User: How does the starting antibody Fv sit on its target, a recombinase family protein from Kribbella?

Target: MTGKAPAVAYVNANLLITESEVTRVRESMARFADEWGYDLDRVHVEDRTSGRSAFNAMVTQLTAEDITTVLVPSLHHFAGIGHPVEVKNHLQLLTAGRVIPTGTT

Starting design: VH: QVQLQQSGAEVKKPGSSVKVSCKASGGSINKNILSWVRQAPGQGLEWMGGIFQMLEARNYAQKFQGRVTITADESTSTAYMELSSLRSEDTAVYYCAQNHRSIRVLYYWGKGTLVTVSS VL: SYVLTQPPSASGTPGQRVAISCSGSNSNTRYEGTHWYQQLPGAAPKLLIYSNNKRPSGVPDRFSGSNSGTSASLAISRLQSEDEADYYCAAIKITGIIAVFGGGTKVTVL

Folding the sequences together gives this model.
Amino acid sequence: MTGKAPAVAYVNANLLITESEVTRVRESMARFADEWGYDLDRVHVEDRTSGRSAFNAMVTQLTAEDITTVLVPSLHHFAGIGHPVEVKNHLQLLTAGRVIPTGTT
Amino acid sequence: QVQLQQSGAEVKKPGSSVKVSCKASGGSINKNILSWVRQAPGQGLEWMGGIFQMLEARNYAQKFQGRVTITADESTSTAYMELSSLRSEDTAVYYCAQNHRSIRVLYYWGKGTLVTVSS
Amino acid sequence: SYVLTQPPSASGTPGQRVAISCSGSNSNTRYEGTHWYQQLPGAAPKLLIYSNNKRPSGVPDRFSGSNSGTSASLAISRLQSEDEADYYCAAIKITGIIAVFGGGTKVTVL
């Protein structure tokens, strides 16, 4: 019997136009996690006031809790941190795991 | 292809601090995992801490927590390890080491920096 | 706290095979590896084996690694005088940047 794999999510709310769009993305990521067998612990949301502090909190959680899966709506959500593909590759290096785009905006 | 150039040997008094540098050529210091490892005379390898500056991730071995600070400067491609409140048992060779691409190990090593702590 | 245990020494004659064990302690913290380093006298460590059994470019195929349960082994076949060195096993925490080294094994070529 396998349990659900732990995961966290990252959302850059600065890419989303409305509050209802943010809520819809969060709900879609939760459904993705449930459908594919991930135990989604936390969605880290970056906004206009946070700089990169939500991203940094996610990195801290990954290493403190040995979480190897990061869900993201698309890689463009990393654009505030660095080049999206490079950020993905560096997270995968840090965790020996995967960054999974869920296919939402 | 990555080379890690470390600063020269140092002689320090107990109670002082030392700051050892590690300059990467052929790669980016900020976009890789870099570790500091020391080796006292006749002893084994001891991991002290590491940094992944792009992700703003740092970890220190419990033994050194509070005494060690690891930083990186992207503009000079140089990492630093500072060890404070030095004691005679801190006499060691201090190495920096870096990963290779996606291989998550201490792959490339500097030649080491001897730090001698004596009165 | 995760501990890697190695024998303090091993020896062989030229042409023979020497094997070095590396045993991990029980831990709730997950570690990735085993990796192996060679340290020649007066030199920095050099990566010899990574991810249990993979050789970096330039490492001769007479060096091999294996893993069985909680124990790993480095084997040096066709032992040569230049293999006289200290050998360390290592593991890296599954996430992050934390590494652990074994205590080292001095290999003597008789």

Reply: The structures and binding effects here are a prediction model's presumably reasonable guesses, not measurements. HC and LC mark the binder's heavy and light chains, each numbered sequentially.

The Fv covers a largely helical surface. In CDR-H2, HC F52, M54 and L55 gather around the target's H90, with F52 and L55 also reaching nearby leucines. HC K31 forms a salt bridge with the target's E86, HC E56 forms one with its R52, and HC R104 hydrogen-bonds to its L93 backbone. LC residues 93 to 96, in CDR-L3, meet the target's T63, D66, L94 and T95.

User: What does the first step, LC G96S + LC I97W, do?

Reply: It is predicted to weaken binding sharply, so the starting design stays. LC G96 makes a backbone hydrogen bond with the target's L94, which LC I97 only grazes. The variant cannot be placed reliably. Added bulk may crowd this close approach, though either edit could be responsible.

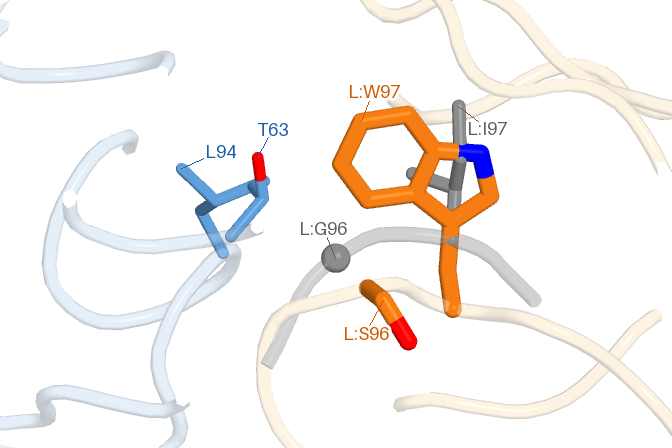
LC G96S + LC I97W near the target's T63 and L94, with old side chains gray, new ones orange and target residues blue. These views use one predicted model apiece and draw its polar contacts as dashes; the text follows the consensus of the predictions, so the two can differ.

User: And HC M54E + HC A57R?

Reply: Predicted binding is far weaker, and the pair is dropped. HC M54 lies against the target's H90, and HC A57 brushes its V59. With no dependable model of the new complex, I can only infer that charges suit these spots poorly, perhaps because HC E54 would be near the target's acidic E86.

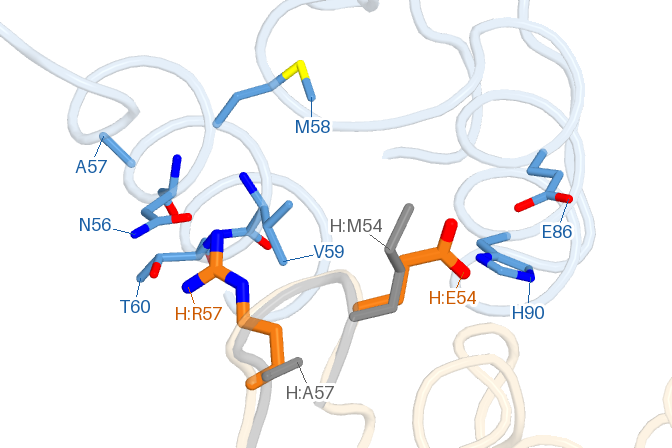
HC M54E + HC A57R, laid onto the earlier pose, near the target's V59, E86 and H90.

User: What about HC R104F + LC T95N?

Reply: This step is also predicted to weaken binding greatly and is discarded. HC R104 hydrogen-bonds to the target's L93 backbone, which a phenylalanine side chain cannot do. LC T95 bonds to the target's T63 and D66. The variant's placement is too uncertain to show whether asparagine can substitute.

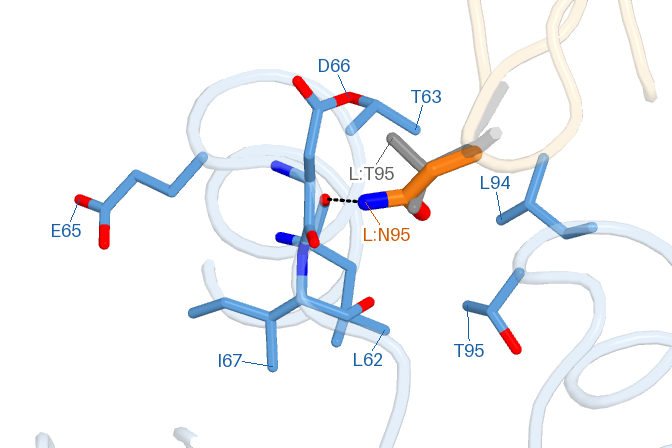
LC T95N beside the target's T63, D66 and T95.

User: How does HC E56D + LC E32K fare?

Reply: It is predicted to weaken binding, so it is not kept. HC E56 pairs with the target's R52 and hydrogen-bonds to its N56, whereas aspartate, probably too short, holds neither. LC K32 finds no stable partner in place of a faint touch on the target's A96. The light chain gains contacts with the target's D66, but HC K31 loses its salt bridge.

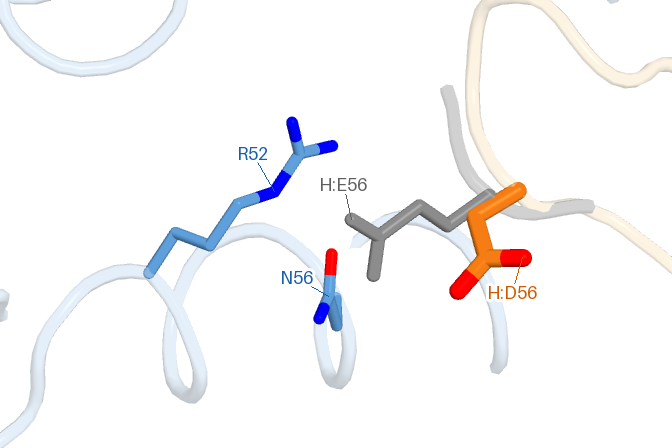
HC E56D with the target's R52 and N56.

User: Next is HC M54F + HC I103T.

Reply: Together they are predicted to strengthen binding, making this the best design so far. HC F54 keeps the backbone hydrogen bond to the target's R52 and the contact with its H90, and now reaches its V87. The ring plausibly fills this spot more fully. HC T103 skims the target's L93, where isoleucine had no lasting contact, and may contribute too.

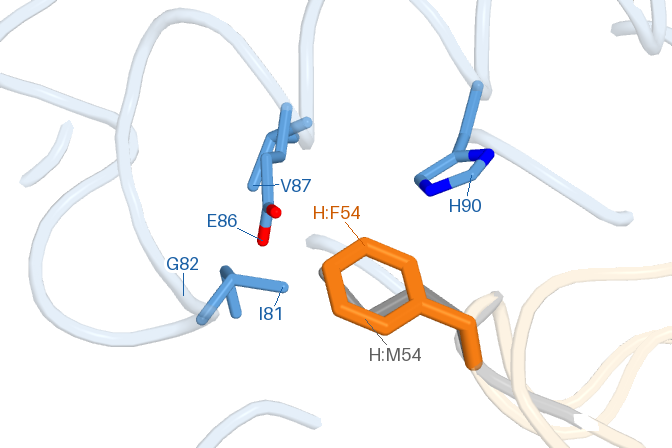
HC M54F among the target's E86, V87 and H90.

User: Building on that, what does HC R104L + LC I94S do?

Reply: The model predicts much weaker binding, and both edits are left behind. HC L104 still touches the target's L93 but gives up arginine's backbone hydrogen bond and its contact with the target's L94. The smaller LC S94 no longer rests against the target's D66, and neighboring LC T95 loses hydrogen bonds to the target's L62 and T63 backbone.

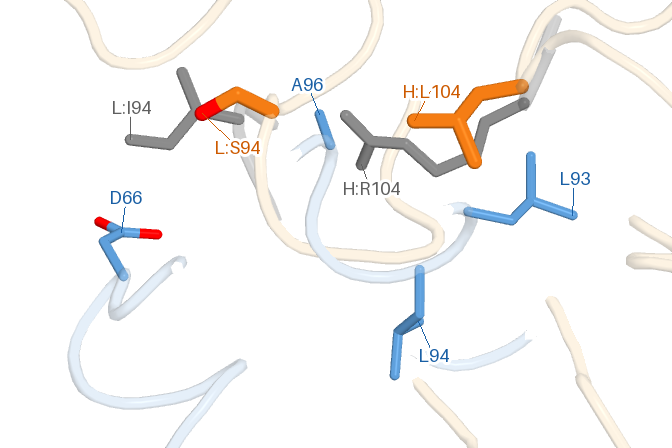
HC R104L + LC I94S near the target's D66, L93 and L94.

User: And HC T103I + LC I94V?

Reply: This pair is predicted to weaken binding and is not adopted. HC 103 grazes the target's L93 with either side chain. LC V94 loses the contact with the target's D66, and LC T95 loses its bond to the target's T63. Since serine also loses D66, isoleucine's reach may matter, though neither edit is tested alone.

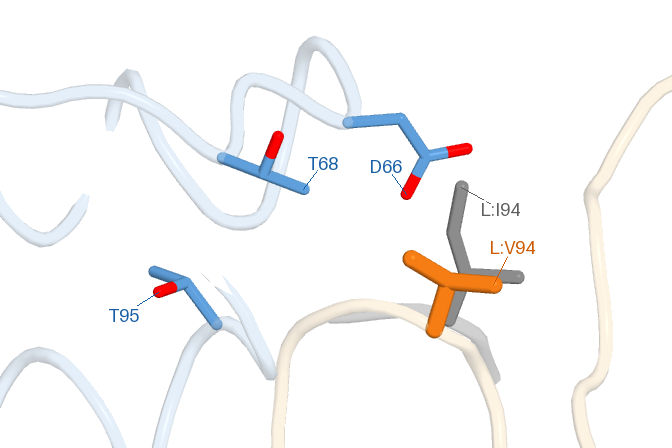
LC I94V near the target's D66, T68 and T95.

User: What happens with LC T29E + LC T95V?

Reply: Binding is predicted to strengthen, and this becomes the best design so far. LC V95 gives up threonine's hydrogen bonds but nestles among the target's L62, T63, D66 and T95. Valine has a similar shape with a methyl replacing the hydroxyl, so nonpolar fit may matter more here. LC 29 stays off the target, leaving its share unexplained. HC K31 also gains a backbone bond to the target's H90.

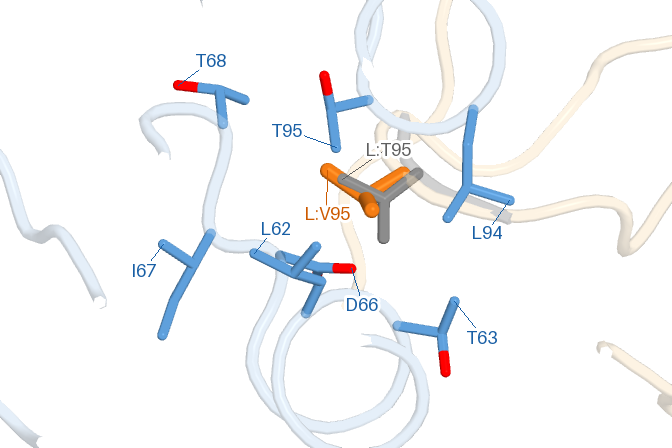
LC T95V among the target's L62, T63, D66 and T95.

User: How about HC L55A + HC S102G?

Reply: A large loss of binding is predicted, so neither carries forward. HC L55 sits among the target's F55, H90, L91 and L94, while HC S102 only brushes its L93. No trustworthy pose emerges. Alanine would probably leave a hydrophobic gap, and glycine might loosen CDR-H3.

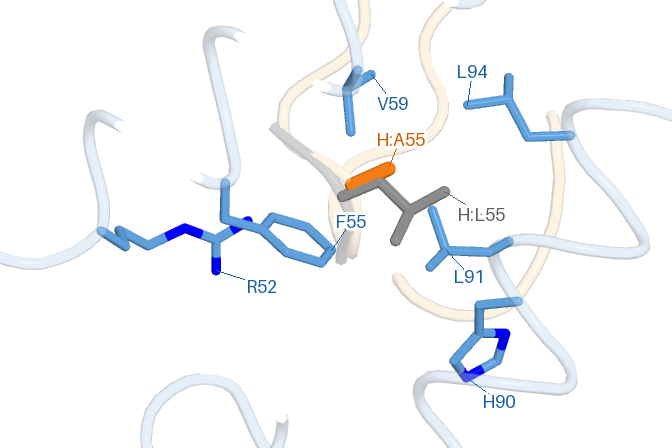
HC L55A facing the target's F55, H90, L91 and L94.

User: What of HC S102H + LC G96K?

Reply: These are predicted to weaken binding considerably and are set aside. HC H102 is as peripheral as serine. LC K96 leans on the target's T63 but loses glycine's backbone bond to its L94. HC K31 and HC R104 shed contacts too, suggesting a shift across the interface.

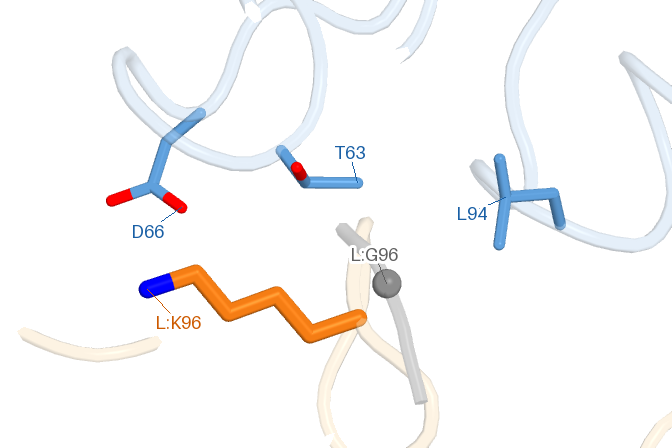
LC G96K near the target's T63, D66 and L94.

User: And HC S102R + LC G96L at the same positions?

Reply: Again, predicted binding falls steeply, and the best design so far stands. HC R102 makes no consistent contact. LC L96 keeps the backbone bond to the target's L94 and touches its L93, so retaining that bond is not enough. HC R104 rearranges and HC K31 loses contacts, perhaps as the Fv accommodates the extra bulk.

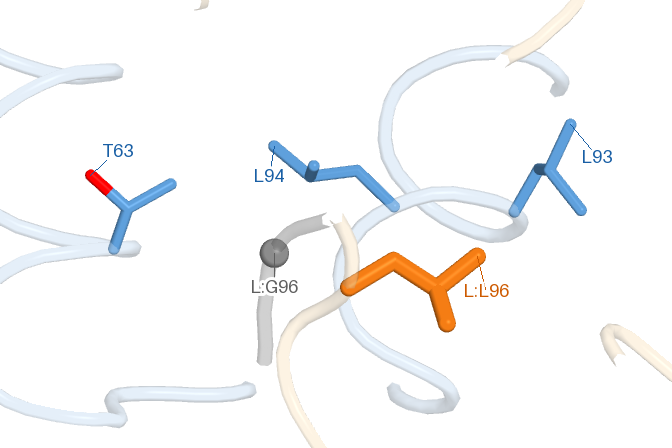
LC G96L near the target's T63, L93 and L94.

User: What does HC K31Y + HC R104M do?

Reply: It is predicted to weaken binding severely, so it is dropped. HC Y31 still touches the target's H90 but forfeits the salt bridge with its E86. HC M104 keeps contact with the target's L93 and L94 but lacks the backbone hydrogen bond. Nonpolar contact apparently cannot replace these polar links, though their separate worth is unknown.

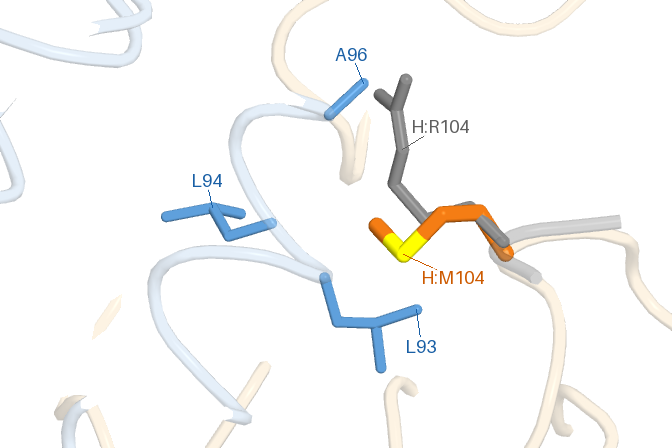
HC R104M beside the target's L93, L94 and A96.

User: How does LC V95G + LC G96H turn out?

Reply: Far weaker binding is predicted, and the edits are not retained. LC G95 trades valine's snug fit for a backbone bond with the target's T95. LC H96 hydrogen-bonds to the target's T63 and D66 instead of its L94, and LC I94 leaves D66. The new bonds seem not to repay the lost packing.

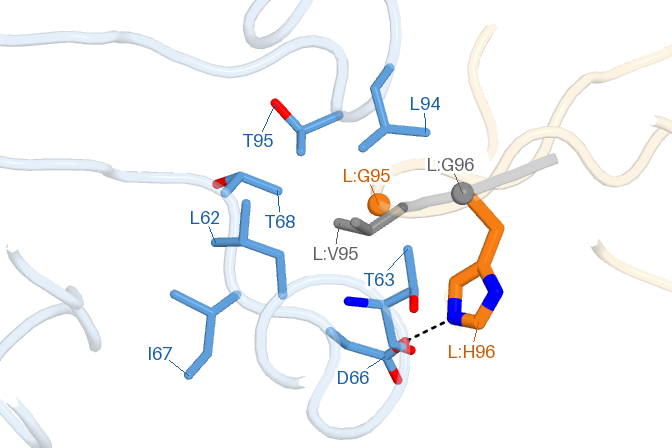
LC V95G + LC G96H near the target's L62, T63, D66, L94 and T95.

User: What about HC F54L + HC L55R?

Reply: This step is predicted to weaken binding heavily and is discarded. The variant has no reliable placement. HC L54 would remove the ring from the target's V87 and H90, and HC R55 would put a charge among its F55, L91 and L94, a likely costly burial.

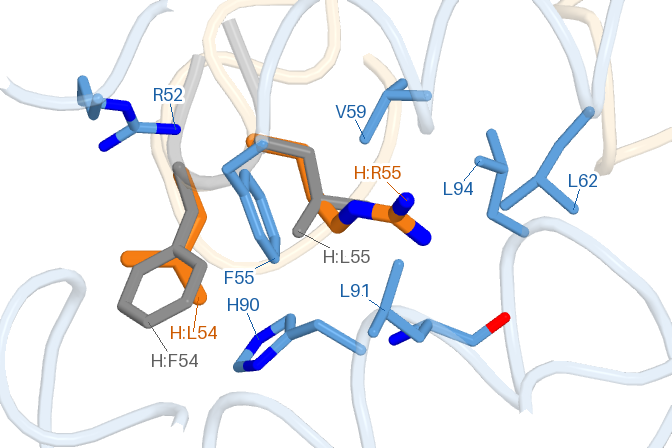
HC F54L + HC L55R, laid onto the earlier pose, near the target's F55, H90, L91 and L94.

User: And HC S102M + LC G96T?

Reply: Predicted binding drops a long way, leaving the best design so far unchanged. The model cannot settle on a pose, so the fate of the old contacts with the target's L93 and L94 is unclear. Glycine's small size or backbone freedom may matter at LC 96, although each replacement comes with another edit.

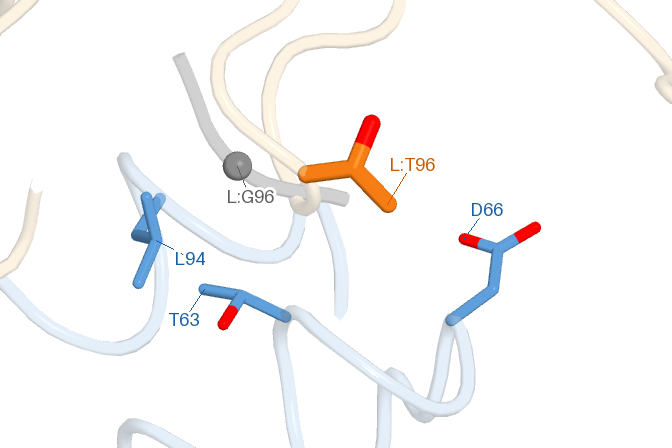
LC G96T near the target's T63, D66 and L94.

User: What does HC F52Y + HC A57V do?

Reply: It is predicted to strengthen binding, and both edits are kept. HC Y52 stays against the target's H90 and L94, gives up its L93, and adds hydrogen bonds to H90, including the backbone. The hydroxyl plausibly helps, even as HC K31 loses its own bond to H90. HC V57, like alanine, just grazes the target's V59, so its contribution is unclear.

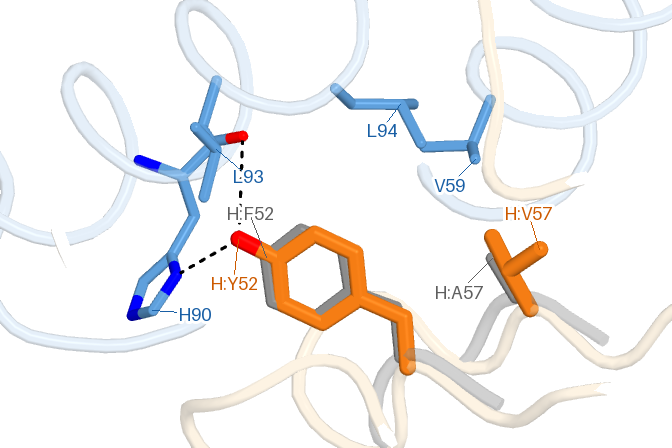
HC F52Y + HC A57V near the target's V59, H90, L93 and L94.

User: Which design is best overall, and what does this target want?

Reply: The best carries HC F52Y + HC M54F + HC A57V + HC I103T + LC T29E + LC T95V. Its interface is modelled with confidence, and it is predicted to bind far more strongly than the start.

Final design: VH: QVQLQQSGAEVKKPGSSVKVSCKASGGSINKNILSWVRQAPGQGLEWMGGIYQFLEVRNYAQKFQGRVTITADESTSTAYMELSSLRSEDTAVYYCAQNHRSTRVLYYWGKGTLVTVSS VL: SYVLTQPPSASGTPGQRVAISCSGSNSNERYEGTHWYQQLPGAAPKLLIYSNNKRPSGVPDRFSGSNSGTSASLAISRLQSEDEADYYCAAIKIVGIIAVFGGGTKVTVL

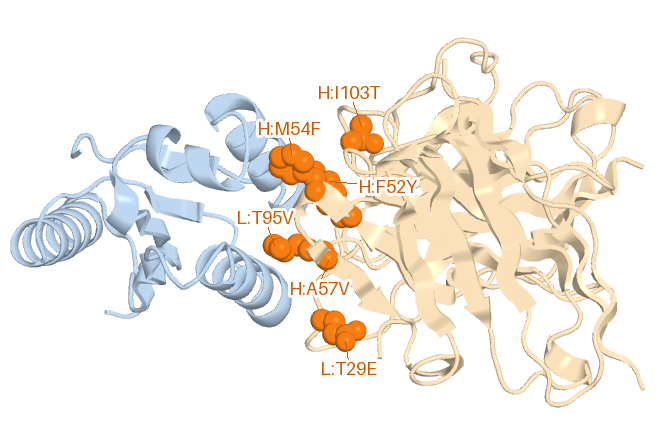
The whole final complex, with the target pale blue, the binder pale orange and side chains that differ from the start as orange spheres.

The predictions favor a hydrophobic center around the target's H90 and L94: a hydrogen-bonding aromatic at HC 52, phenylalanine at HC 54 reaching the target's V87, and leucine at HC 55 against its F55. Around this, they favor long charged side chains: HC K31 for the target's E86, HC E56 for its R52 and N56, and HC R104 for its L93 backbone. LC K93 also pairs with the target's D66, though it is never varied. The rest of that loop fares best with isoleucine at LC 94, valine at LC 95 and glycine at LC 96.

Because edits come in pairs, these preferences are inferences. The predictions argue against putting charge at HC 54 or 55, shrinking HC 55, HC 56, LC 94 or LC 95, removing the charge at HC 31 or 104, and adding a side chain at LC 96.